Mutating a minibinder against a cupin domain

The target is a cupin type-2 domain-containing protein: MDKANIFGNLAKDLTREQFEPIVSTDGVLVERITSKAHVTPAGQWYDQERSEWVMVMQGAAKLEFETGEMLLLKQGDYVNIDSHVKHRVAWTCEQAETIWLAVHY

The starting binder has 75 residues: QLTEEEKAKKAFDLFNKLYGYKSKFTPEKREKLLAALKAVGISLDEFLSDLEDYFKNGKLADSLDDVRKIYFNER

Predicted structure:
């Protein structure tokens, strides 16, 4: 059992979002996501088999839902996205890394 | 030396373990995995090698993430 810090040892190349598994077992994935100035192209949607609980640990981001709803998430904000609820990353901070903690279940 | 079927089963099992999925290896799942590999442009041998490298050395190749996004429809 090794201690780790969600803010440490960030991926160096953030030209695309970086996804790092932390815990993977029995239908559950816990992962760190690191983003910088990432945007899902308009008209493209994630449509995931698993539900996702996601929290912004650092930075800021906006999620857009297919309904047109836009959620600004800042440090400490979280949202649960039920399976097959279509969404995209509409914006992530350009000046600093946004660090997300995501749980797929 | 592993057959192609044995490689596919091993890769499938390691892939599920990596991303936390619990799913049986069936002909449908095998074909779904092979289709995802084809879409990414990676061979079964390369995919299996990348999976093994992750579990041995902690190297998370971009190919694993690419296949995951197609296969599971995930971000």
């Amino acid at each position: 059992m090794d201690k780790a810090n969600i803010f440490g040892n960030l991926a160096k190349d953030l030209t695309r979002e970086q996804f790092e598994p932390i815990v993977s077992t029995d239908g559950v994935l816990v992962e760190r996501i690191t983003s910088k100035a990432h945007v899902t192209p308009a008209g493209q949607w994630y449509d995931q088999e698993r539900s996702e609980w996601v929290m912004v640990m650092q930075g800021a981001a906006k999620l857009e839902f297919e309904t047109g709803e836009m959620l600004l998430l800042k440090q400490g904000d979280y949202v649960n996205i039920d399976s097959h609820v279509k969404h995209r990353v509409a914006w992530t901070c350009e000046q600093a890394e946004t660090i997300w903690l995501a749980v797929h279940y | 030396q592993l057959t192609e079927e044995e490689k596919a089963k091993k890769a499938f099992d390691l892939f599920n373990k990596l991303y936390g999925y619990k799913s049986k290896f069936t002909p449908e799942k095998r074909e779904k995995l092979l289709a995802a590999l084809k879409a990414v442009g990676i061979s079964l041998d390369e995919f299996l090698s990348d999976l093994e490298d992750y579990f041995k050395n902690g190297k998370l190749a971009d190919s694993l993430d690419d296949v995951r996004k197609i296969y599971f429809n995930e971000r």

The site spans target strands bearing Phe19, Pro21 and Glu31, and loops bearing Arg16, Tyr46 and Arg50. The binder meets it mainly with helix 1, the following loop, helix 4 and its C-terminal tail. All structures and binding effects here are computed, not measured. Each mutant is compared with the parent sequence, the best design so far.

The first mutant changes leucine 18 to proline in helix 1. The leucine packs against target Pro21, and its backbone hydrogen-bonds to Ser24. Binding is evaluated computationally, and the mutation hurts it badly. No reliable pose emerges, perhaps because proline distorts the helix and sacrifices the leucine's packing.

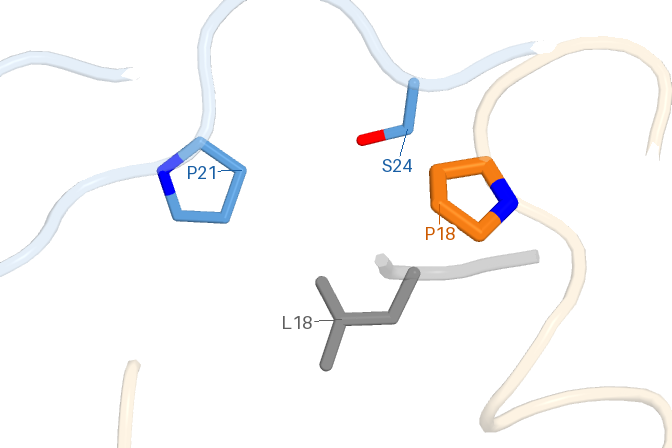
Leucine 18 to proline, overlaid on the parent pose by Pro21 and Ser24, with the old side chain gray, the new one orange and target residues blue. The close-ups each come from a single predicted structure, whose polar contacts are dashed; the description keeps to bonds found in a majority of the models.

Next comes arginine 75 to tyrosine. This terminal arginine forms a salt bridge with target Glu17, lies against Phe19, Ile33, Tyr46, Val89 and Trp100, and hydrogen-bonds to Gln48 through its backbone. With tyrosine in place, the target is predicted to be engaged far worse. The binder cannot be placed confidently, suggesting that a rigid, neutral ring is no substitute for a flexible, charged chain.

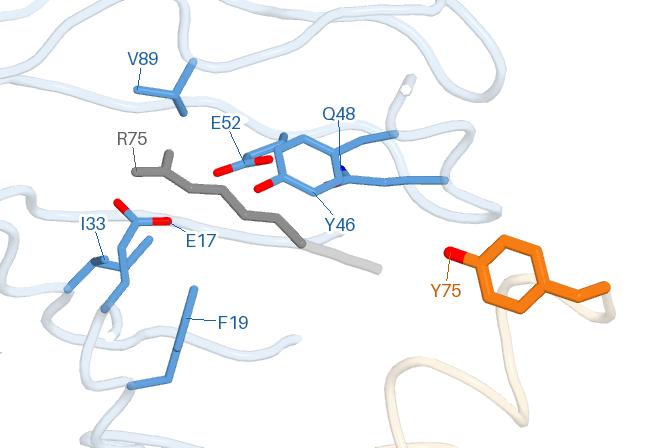
Arginine 75 to tyrosine, overlaid on the parent pose near target Glu17, Phe19 and Tyr46.

Leucine 18 to lysine returns to the contact with target Pro21: predicted binding deteriorates sharply, leaving no trustworthy pose. Lysine suits helices, so this position probably needs nonpolar packing as well as helical geometry.

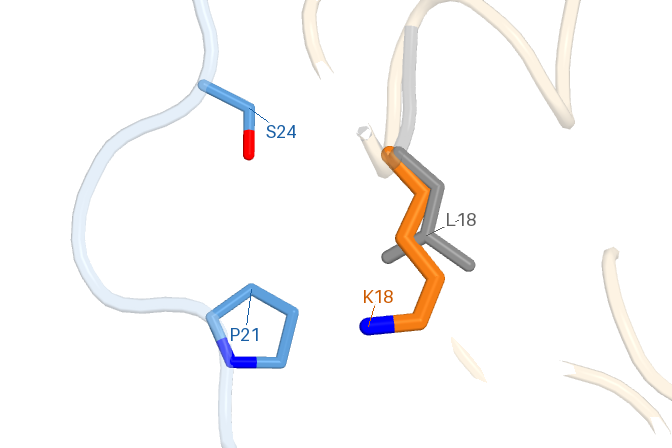
Leucine 18 to lysine, overlaid on the parent pose by target Pro21 and Ser24.

Lysine 69 to isoleucine comes with glutamate 74 to glycine. The lysine, in helix 4, rests on target Phe19, while the tail's glutamate touches Gln48 and pairs with Arg50. The mutant's computed affinity appears much lower, and its placement is uncertain. Losing the salt bridge and loosening the tail could be responsible, but neither mutation is tested alone.

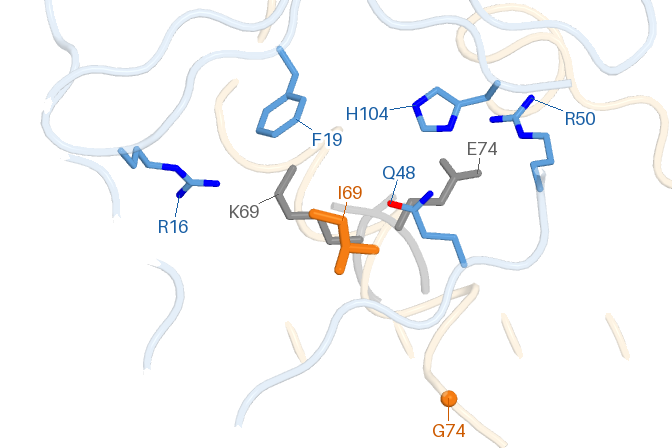
Lysine 69 to isoleucine and glutamate 74 to glycine, overlaid on the parent pose near target Phe19, Gln48 and Arg50.

Arginine 75 to glutamine again replaces the partner of target Glu17. When modelled, this greatly harms binding and yields no dependable pose. Glutamine is flexible but shorter and neutral, so arginine's reach and charge probably matter together.

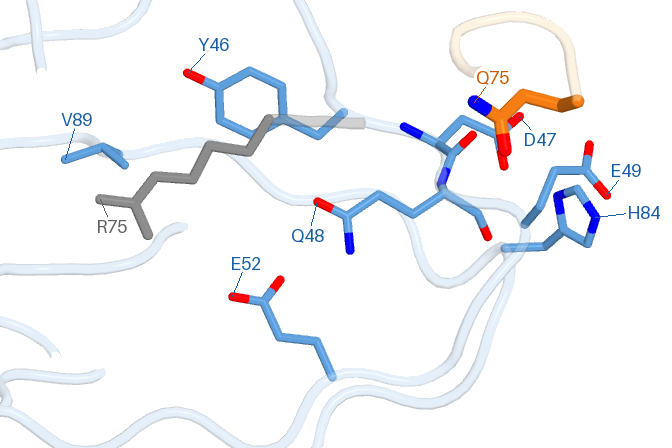
Glutamine replacing arginine 75, overlaid on the parent pose near target Tyr46, Gln48 and Glu52.

Tyrosine 21 to arginine alters a loop residue that leans on target Arg50. With arginine there, the target is predicted to be engaged better. The new side chain still lies against Arg50 and adds a salt bridge to Glu49, which may offset the neighboring like charges. Binder Gly20 also gains a backbone hydrogen bond to Arg50, while binder Arg68 loses its hydrogen bond to His104. This mutant becomes the parent sequence.

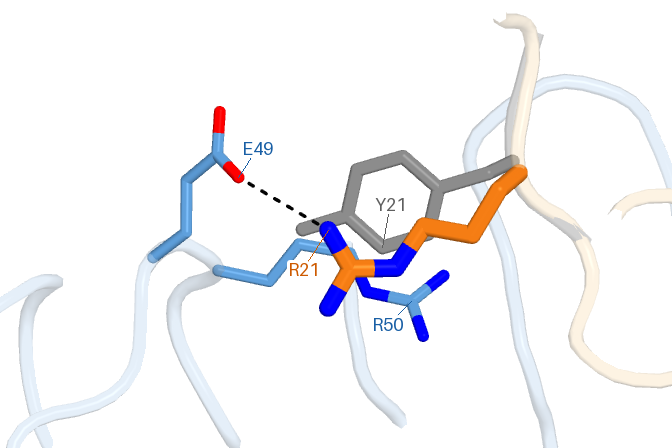
Tyrosine 21 to arginine beside target Glu49 and Arg50.

Arginine 68 to aspartate affects a helix 4 residue that now rests on target Phe19 and paired with Glu31 in the starting design. Predicted binding declines steeply, with no credible pose. A short acid would cover the ring poorly and might repel Glu31.

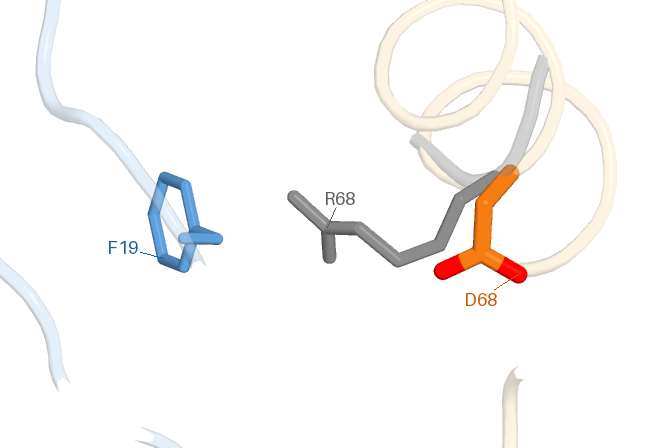
Arginine 68 to aspartate, overlaid on the parent pose by target Phe19.

Aspartate 65 to valine, also in helix 4, replaces a salt-bridge partner of target Arg16. The computed affinity seems about the same. Valine only grazes Phe19, and binder Leu18 loses its packing on Pro21. The salt bridge looks dispensable, but the mutation is not kept.

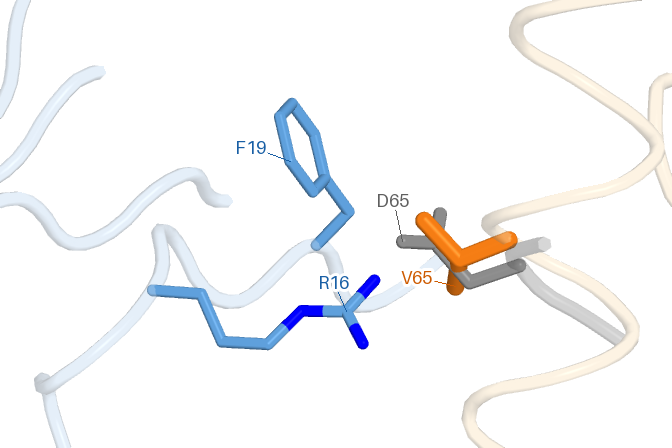
Aspartate 65 to valine near target Arg16 and Phe19.

Lysine 17 to tyrosine changes a helix 1 residue that just brushes target Ser24. Evaluation predicts severe damage to binding, and no convincing pose is found. So slight a contact does not explain this result.

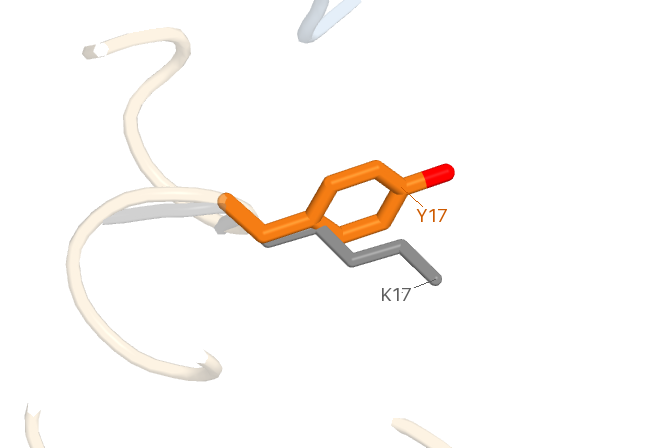
Lysine 17 to tyrosine, overlaid on the parent pose, with no target residue near enough to draw.

Leucine 18 to lysine is now tried in the Arg21 parent, where the leucine still meets target Pro21 and Ser24. With lysine in place, modelled engagement is again far worse and the pose unresolved, reinforcing the case for a nonpolar side chain.

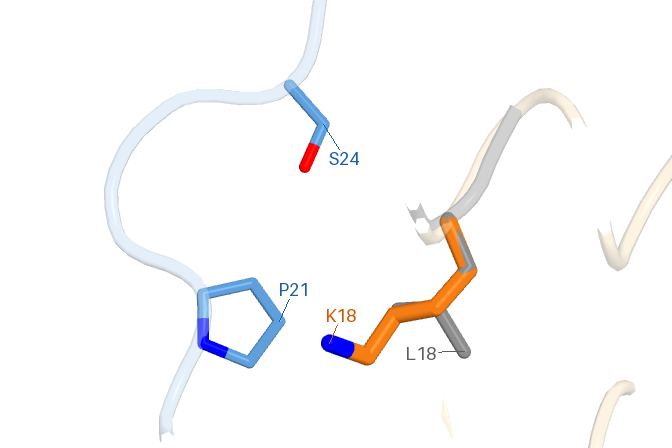
Leucine 18 to lysine in the newer parent, overlaid on that pose by target Pro21 and Ser24.

Glycine 20 to arginine alters the loop after helix 1. The glycine's backbone hydrogen-bonds to the backbones of target Gly27 and Val28, and also to Arg50. Predicted binding deteriorates heavily, and no pose is well supported. Such a close approach probably leaves little room for a side chain.

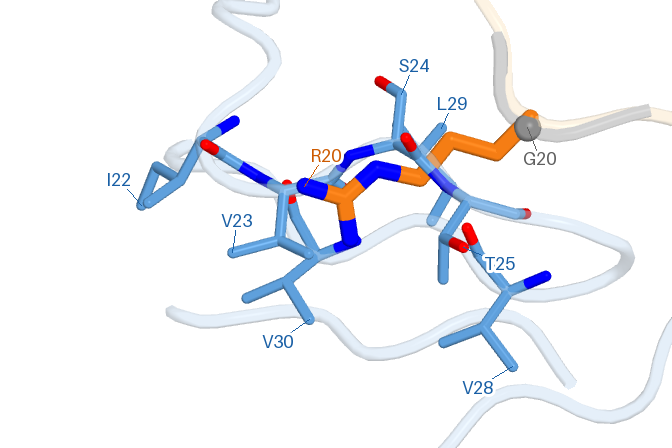
Glycine 20 to arginine, overlaid on the parent pose near target Ser24, Thr25 and Val28.

Glycine 20 to glutamine puts a neutral residue at the same backbone contacts. Its predicted affinity also appears much lower, with a doubtful pose. Charge is therefore unlikely to be the whole problem; glycine's size or backbone freedom fits both results.

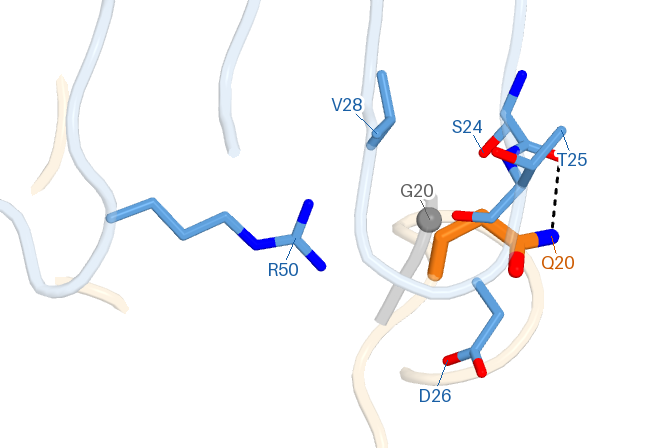
Glycine 20 to glutamine near target Ser24, Asp26, Val28 and Arg50.

Glycine 20 to alanine is combined with arginine 75 to tryptophan, altering both the backbone contact at target Gly27 and Val28 and the partner of Glu17. In the computed evaluation, the pair hurts binding greatly and leaves no reliable pose. Both positions have already proved sensitive, so the blame cannot be assigned.

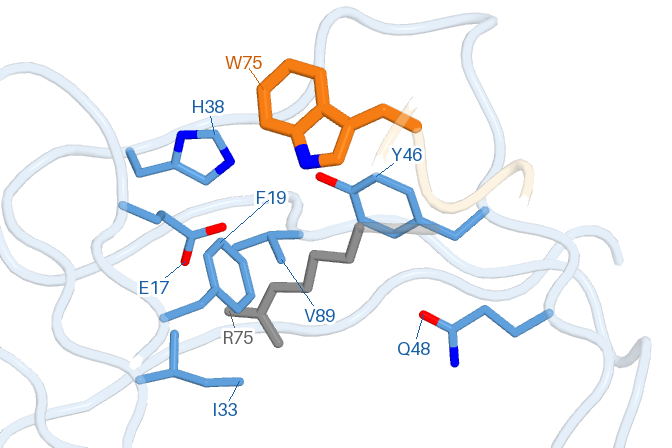
Arginine 75 to tryptophan, overlaid on the parent pose near target Glu17, Phe19 and Tyr46.

Lysine 69 to methionine replaces a residue that lies on target Phe19, close to the like charge of Arg16. With methionine present, the target is predicted to be engaged better. Methionine packs against Tyr46, while target His104 gains packing from binder Glu74 and a hydrogen bond from the backbone of Arg75. A flexible, uncharged chain plausibly suits this aromatic patch while relieving repulsion. The mutation joins Arg21 in the parent sequence.

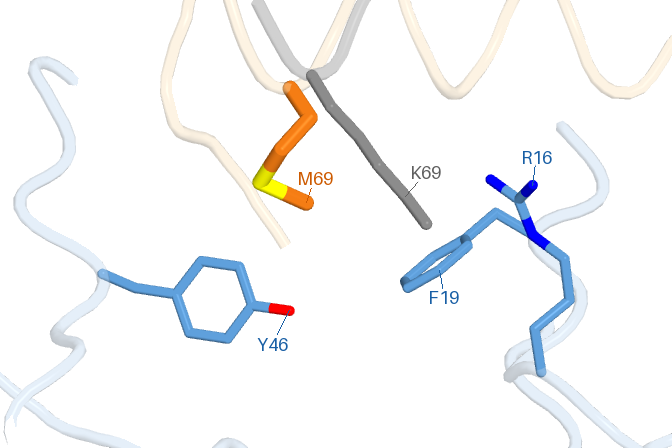
Lysine 69 to methionine among target Arg16, Phe19 and Tyr46.

Asparagine 73 to serine shortens a tail residue that hydrogen-bonds to the backbone of target Trp45. Predicted binding falls off sharply, and the binder's position becomes uncertain. Serine may be too short to make that bond.

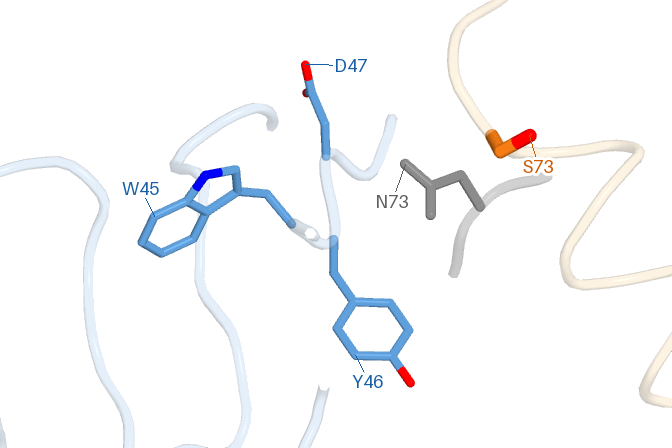
Asparagine 73 to serine, overlaid on the parent pose by target Trp45, Tyr46 and Asp47.

Aspartate 65 to asparagine accompanies isoleucine 70 to valine in helix 4. The aspartate pairs with target Arg16 and touches Phe19; the isoleucine has no lasting target contact. The mutant's computed affinity appears higher. Asparagine keeps the Phe19 contact without the salt bridge, Val70 likewise makes no persistent contact, and binder Met69 shifts from Tyr46 to Phe19. That repacking may help, but neither mutation can be credited alone. Both are kept.

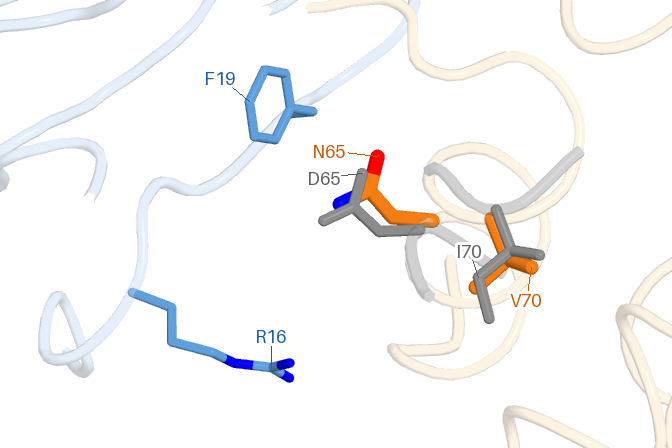
Aspartate 65 to asparagine and isoleucine 70 to valine, with target Arg16 and Phe19.

This last mutant, carrying Arg21, Asn65, Met69 and Val70, is the best overall. It has a confidently modelled interface and is predicted to bind far better than the starting design: QLTEEEKAKKAFDLFNKLYGRKSKFTPEKREKLLAALKAVGISLDEFLSDLEDYFKNGKLADSLNDVRMVYFNER

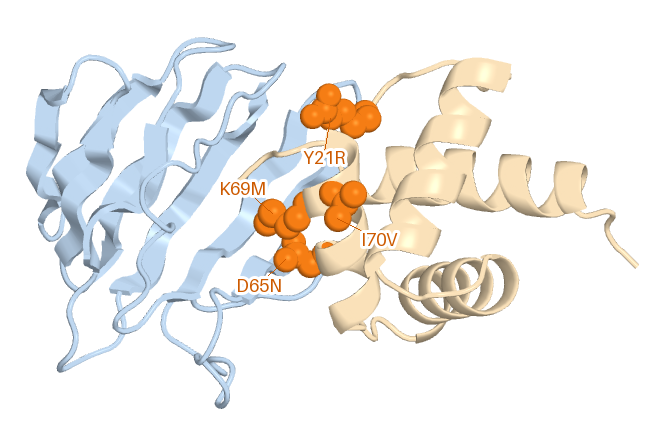
The final complex, with the target pale blue, the binder pale orange and the mutated side chains as orange spheres.

For this target, the predictions favor nonpolar Leu18 against target Pro21 and glycine at binder position 20 for close backbone bonding. Arg21 is preferred to tyrosine beside target Arg50, although its salt bridge to Glu49 is absent from the final model. On helix 4, they favor flexible, uncharged Met69 on target Phe19 and Arg68 opposite Glu31. Position 65 needs no charge, perhaps because binder Asp66 still pairs with target Arg16.

In the tail, they favor keeping Asn73, probably Glu74 opposite target Arg50, and Arg75, which joins a salt bridge to Glu17 with broad nonpolar packing. The changes to avoid are tyrosine at 17, proline or lysine at 18, long side chains at 20, aspartate at 68, serine at 73, and tyrosine or glutamine at 75.